# Side-chain swaps in a nanobody against a Ruminococcus SH3 domain-containing protein

The target is an SH3 domain-containing protein from Ruminococcus: MLLKAYRLPDEVRQQACLPAYFTFEWVDKTLKVDYCTYLNLRSGPSTDYPILRSVPAVTETHIIAKCTENGWYRVIANGTVAYQCGYYFSNIQ

The starting binder is a nanobody, numbered sequentially along its chain: EVQLVESGGGVVQPGGSLRLSCAASGFTISTYLMYWYRQAAGIERELIASINKRGLLYYVDSVKGRFTISRDNSENTMYLQMNSLRAEDTGLYYCAADSGEDDTYRIDYWGQGTLVTVSS

Structure prediction before any mutation:
């Protein structure tokens, strides 16, 4: 497993006193959104970051990394990198 | 009763400016993530700017440098200063509020929207 640190934009970090980086474990898998009706896509790996949009349950999602600090996933959604709470995913069956 | 009431929309020429207001009642805006969304005809609502509980600002690339979100906690009001307006900025502008406590439900509160039309 490769670990990666992703730097937040400077204006975001400076204004809110958030950590400069989150540590991610490299992951390459596709899961489906579950255990909810909708799951939010956020601009960063916690509920401190704005909701960009939401996706319904059963949405198949490409997971590219897992935040080691809080279990949030870095995902590809419609060709764009975003973040979702990792609790709300299950295997595609 | 919770309400979000947008105001300040109108018709403006390209290159012009508008300042939108979002007056909140029934909750304290500093305890919520506050958002501006816009909806052009035939398109889903899109996030354009936000300010979180700690004052962290977010803008989508298409509005960076032209729009400024701010809030006045004493007036319980959020603002969107829109400068250098373009025809593609035309749409219905909504404020929204999110407690950030659970990530399995939609935004808690929405306003009714204020119309911005940019035309020559």

Nothing here was measured in a lab; every structure and every effect on binding is a model's prediction.

Trial 1. What impact does p.Leu56Ile have on binding strength? In the starting design, our first reference, Leu56 of the binder's CDR2 loop rests against target Val12, Ala16 and Tyr49. Prediction: binding strength decreases. The model cannot place the variant reliably. Isoleucine branches closer to the backbone than leucine, which may fit this hydrophobic patch poorly.

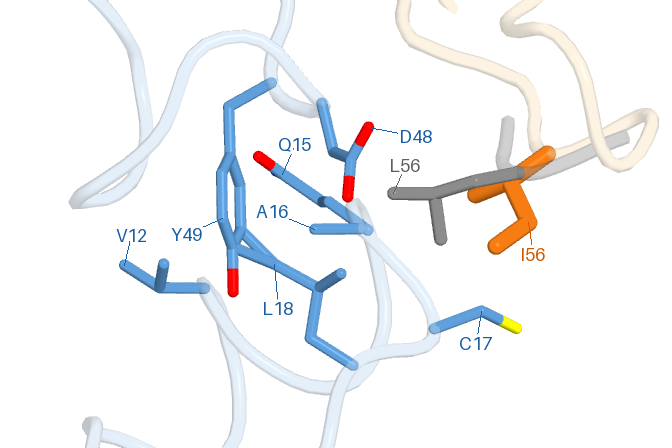
The p.Leu56Ile swap, with the old side chain gray, the new one orange, and target residues, including Val12, Ala16 and Tyr49, blue. These views use one predicted model apiece and draw its polar contacts as dashes; only those that persist from model to model count as bonds in the text.

Trial 2. What happens if we go with p.Tyr35Glu? Tyr35, in CDR1, lies against target Pro50 and Ile51 and hydrogen-bonds to the Ile51 backbone. Prediction: binding gets weaker. No dependable complex emerges. Glutamate probably suffers from lacking the ring and bringing a charge to nonpolar neighbours.

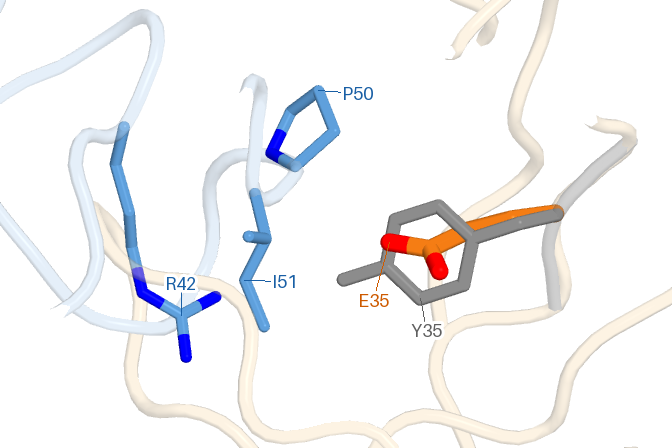
The p.Tyr35Glu variant laid onto the reference's pose, beside target Arg42, Pro50 and Ile51.

Trial 3. Might p.Ser50Phe make the nanobody bind more poorly? Its small CDR2 residue Ser50 touches the target's Pro50. Prediction: yes, poorer binding is expected. The binder's placement becomes uncertain, perhaps because there is too little room for a phenyl ring.

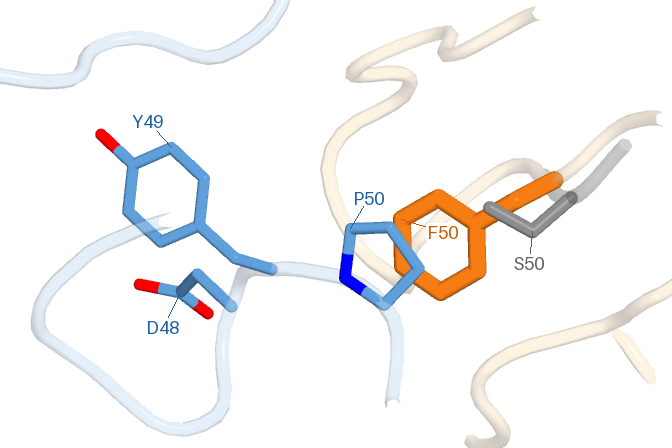
The p.Ser50Phe swap near target Asp48, Tyr49 and Pro50.

Trial 4. How does p.Asn52Lys affect binding strength? Asn52, in CDR2, hydrogen-bonds to the backbone of target Asp48. Prediction: binding strength decreases. The model finds no convincing arrangement. Although a positive charge near an aspartate looks attractive, lysine may be too long to reproduce asparagine's backbone contact.

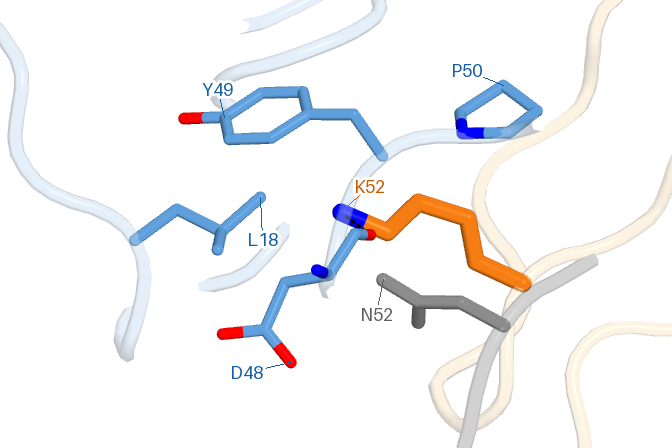
The p.Asn52Lys swap with target Leu18, Asp48, Tyr49 and Pro50.

Trial 5. What happens to binding with p.Tyr58Arg? The CDR2 residue Tyr58 sits against target Ser43, Pro50 and Leu52. Prediction: it gets weaker. The new contacts are too uncertain to read, but a flexible, charged arginine is probably a poor substitute for a ring on this largely nonpolar surface.

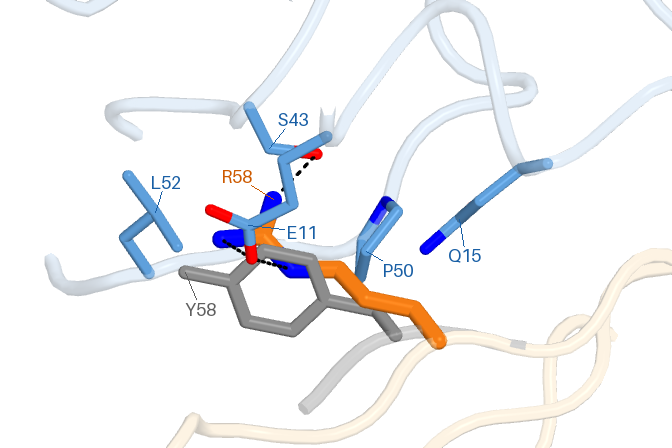
The p.Tyr58Arg swap among target residues including Ser43, Pro50 and Leu52.

Trial 6. Should we expect poorer binding from p.Leu57Asn? Leu57, in CDR2, leans on Gln15 in a target helix and hydrogen-bonds to it through its own backbone. Prediction: yes, it should bind less well. The modelled complex is unreliable, so no contacts can explain the drop.

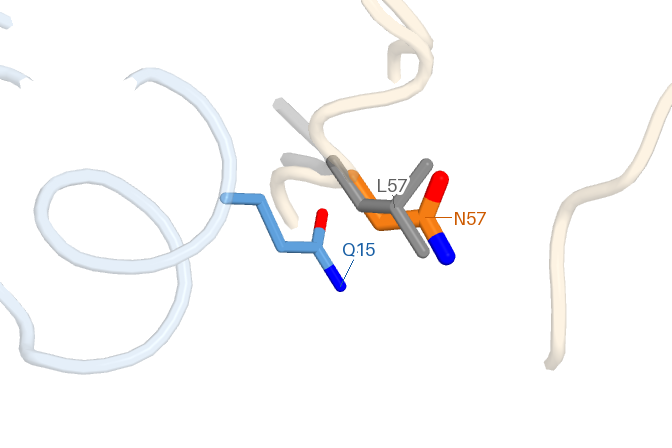
The p.Leu57Asn swap beside target Gln15.

Trial 7. What is the impact of p.Leu57Ser, which replaces that same leucine against target Gln15? Prediction: binding strength is about the same, and the reference stays. Ser57 only grazes target Gln14. Binder Tyr37 also loses its hydrogen bond to target Ile51, and binder Leu56 its packing against target Val12 and Ala16. Leucine thus seems dispensable at 57, though the contacts do not explain why serine is tolerated and asparagine is not.

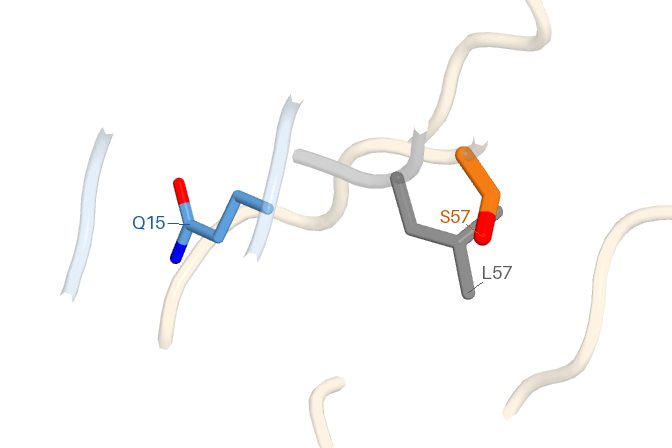
The p.Leu57Ser swap beside target Gln15.

Trial 8. What if we go with p.Asn52Phe, removing the CDR2 amide that bonds to the backbone of target Asp48? Prediction: binding gets weaker. The model settles on no clear binding mode. Like lysine, phenylalanine is larger than asparagine, and its side chain cannot make that hydrogen bond, suggesting a need for something compact and polar.

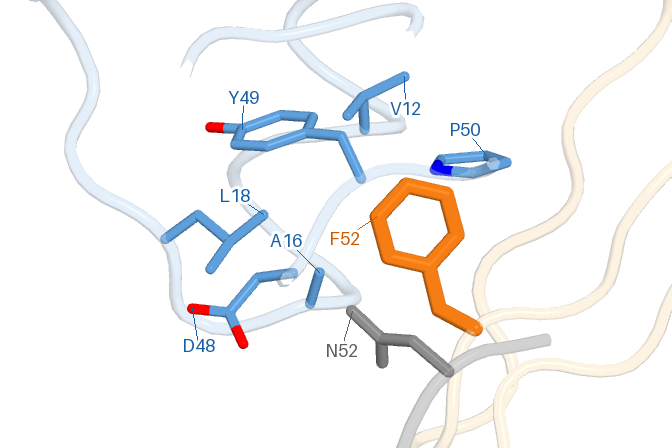
The p.Asn52Phe swap among target residues including Leu18, Asp48 and Tyr49.

Trial 9. Might the p.Leu56Val variant bind more poorly? It shortens the CDR2 leucine that reaches target Val12, Ala16 and Tyr49. Prediction: yes, poorer binding is expected. The geometry of the complex is left in doubt. Valine and isoleucine both branch at the beta carbon, so leucine's shape probably matters beyond its hydrophobicity.

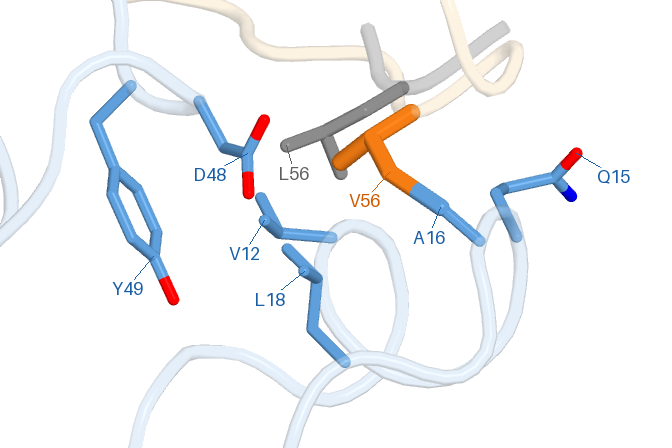
The p.Leu56Val swap among target residues including Val12, Ala16 and Tyr49.

Trial 10. What does p.Asp103Ala do to binding strength? Asp103, in CDR3, forms a salt bridge with target Arg42, hydrogen-bonds to target Asn40, and contacts the target's Asn40, Thr47 and Trp72. Prediction: binding strength is essentially unaffected, and the swap is not kept. Ala103 bonds to Asn40 through its backbone and touches target Trp72 and Cys85. The salt bridge may barely repay the cost of holding a charge in these nonpolar surroundings.

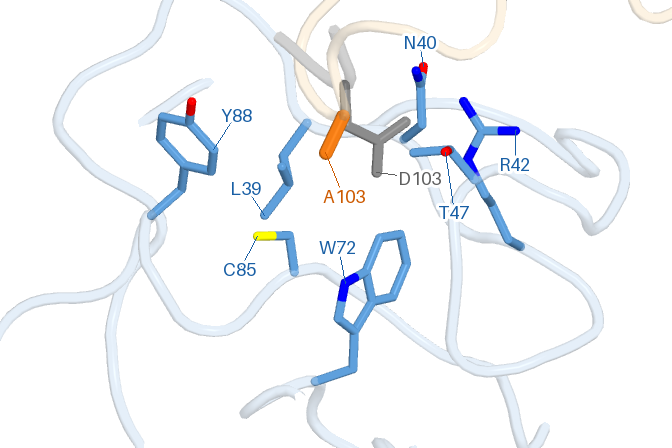
The p.Asp103Ala swap among target residues including Asn40, Arg42, Trp72 and Cys85.

Trial 11. What happens with p.Asp103Pro? It replaces the same aspartate, which engages target Asn40, Arg42, Thr47 and Trp72. Prediction: binding improves, and this variant becomes the reference. Pro103 gives up the salt bridge but retains backbone bonding to Asn40 and nestles against target Thr47, Trp72, Cys85 and Tyr88. Its ring likely fills this aromatic site better than alanine does, and may also stiffen CDR3.

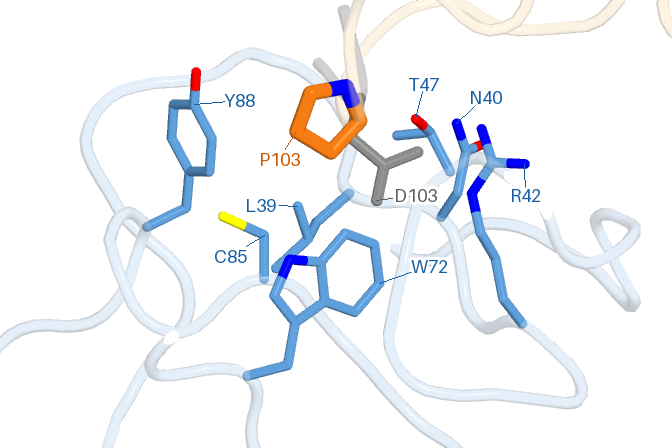
The p.Asp103Pro swap among target residues including Asn40, Trp72, Cys85 and Tyr88.

Trial 12. Might p.Arg106Phe weaken binding? In the reference, Arg106 of CDR3 lies against target Tyr38. Prediction: no, it should bind better, and the swap is carried forward. Phe106 instead meets target Ile51, Arg53 and Ser54. Hydrophobic contact with Ile51 plausibly helps outweigh two losses: binder Leu47 leaves target Pro50, and binder Pro103 leaves target Thr47.

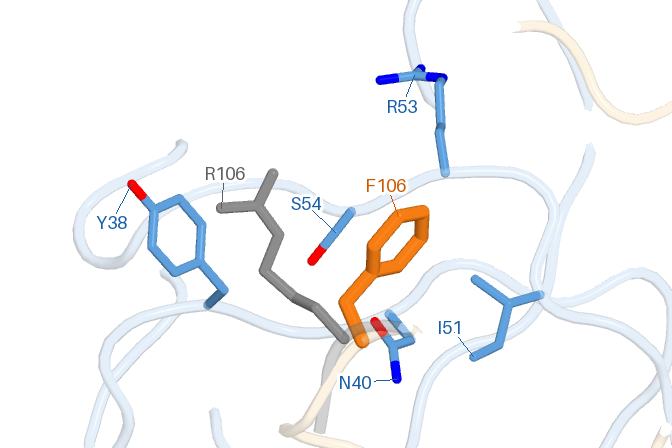
The p.Arg106Phe swap with target Tyr38, Asn40, Ile51, Arg53 and Ser54.

Trial 13. What impact does p.Asp102Tyr have? Asp102, in CDR3, only brushes target Asn40 and Arg42. Prediction: binding strength is roughly unchanged, so the reference stands. Tyr102 skims the same residues plus target Thr47, while binder Arg54 loses its salt bridge to target Asp48. Position 102 seems too peripheral for a ring to help.

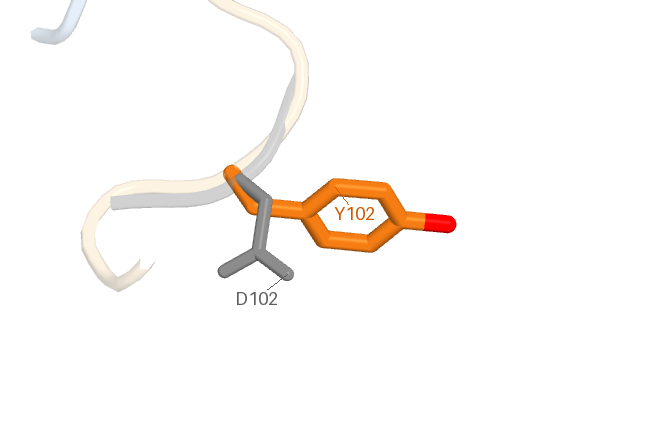
The p.Asp102Tyr swap, with no target residue close enough to be drawn.

Trial 14. What happens if we go with p.Asp98Leu? Asp98, in CDR3, forms a salt bridge with target Arg42 and touches target Ile51. Prediction: binding gets much weaker. No trustworthy complex is found. Leucine has a similar shape but no charge, which probably leaves Arg42 without a partner in the interface.

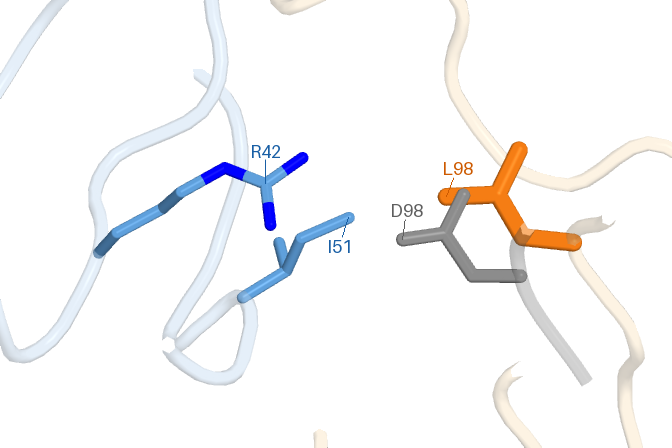
The p.Asp98Leu swap beside target Arg42 and Ile51.

Trial 15. Might p.Asp98Glu give poorer binding? It lengthens the acid that contacts target Arg42 and Ile51 by one carbon. Prediction: no, it should bind better, and it becomes the reference. Glu98 keeps both contacts, although binder Arg54 loses its salt bridge to target Asp48 and binder Phe106 parts from target Arg53. The extra reach may improve the charge pairing, but the contacts alone do not explain the gain.

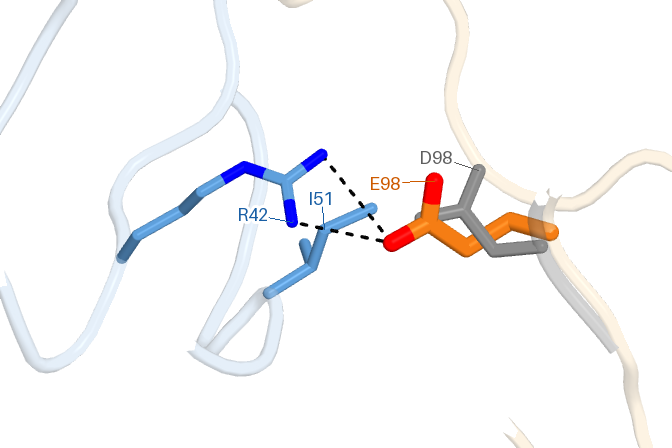
The p.Asp98Glu swap beside target Arg42 and Ile51.

Trial 16. How does p.Tyr35Phe affect binding strength? In the reference, this CDR1 tyrosine rests on target Pro50 and hydrogen-bonds to the backbone of target Ile51. Prediction: binding strength falls sharply, and tyrosine stays. Phe35 contacts both residues but lacks the hydroxyl for the hydrogen bond. Together with the glutamate result, this suggests that the ring serves to position a key hydroxyl.

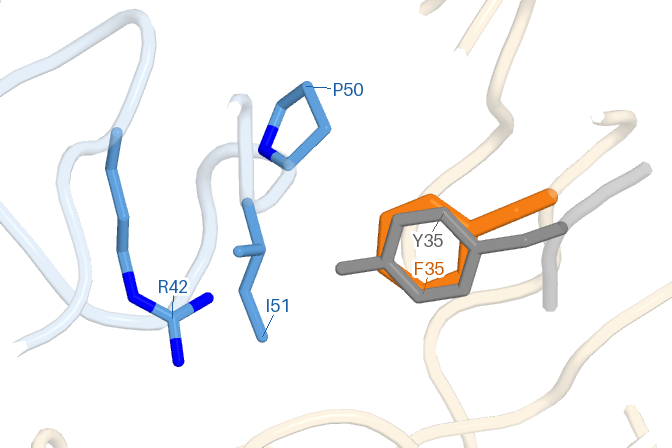
The p.Tyr35Phe swap beside target Arg42, Pro50 and Ile51.

The best design of the series carries p.Asp98Glu, p.Asp103Pro and p.Arg106Phe. Its interface is modelled with confidence, and it is predicted to bind far better than the start.

Its sequence is: EVQLVESGGGVVQPGGSLRLSCAASGFTISTYLMYWYRQAAGIERELIASINKRGLLYYVDSVKGRFTISRDNSENTMYLQMNSLRAEDTGLYYCAAESGEDPTYFIDYWGQGTLVTVSS

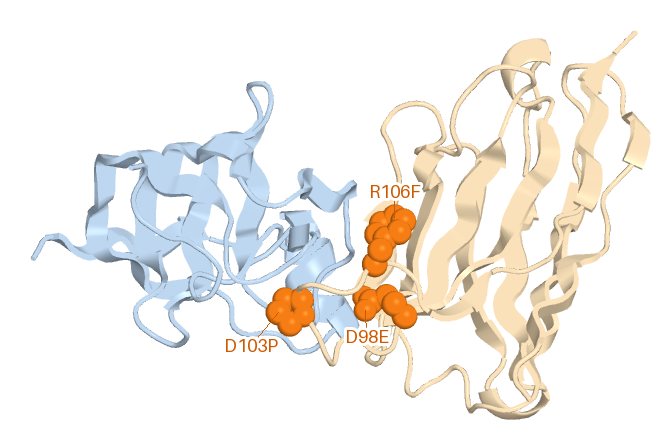
The whole final complex, with the target pale blue, the binder pale orange, and side chains that differ from the start as orange spheres.

What does this target want from a binder? In CDR3, the predictions favor an acid at 98 facing target Arg42, preferably glutamate. They also favor proline at 103, against target Trp72, Cys85 and Tyr88, and phenylalanine at 106, against target Ile51. The binder's backbone adds hydrogen bonds from 100 to target Thr47, and from 103 and 105 to target Asn40.

In CDR1 and CDR2, they favor Tyr35 and Asn52 for bonding to the target's backbone, with Leu56 and Tyr58 covering its nonpolar patches. Binder position 102 tolerates tyrosine, and 57 accepts serine but not asparagine. The largest predicted penalties come from removing the hydroxyl at 35 or the charge at 98. The predictions also argue against bulky residues at 50 or 52, beta-branching at 56, and charged replacements for the rings at 35 and 58.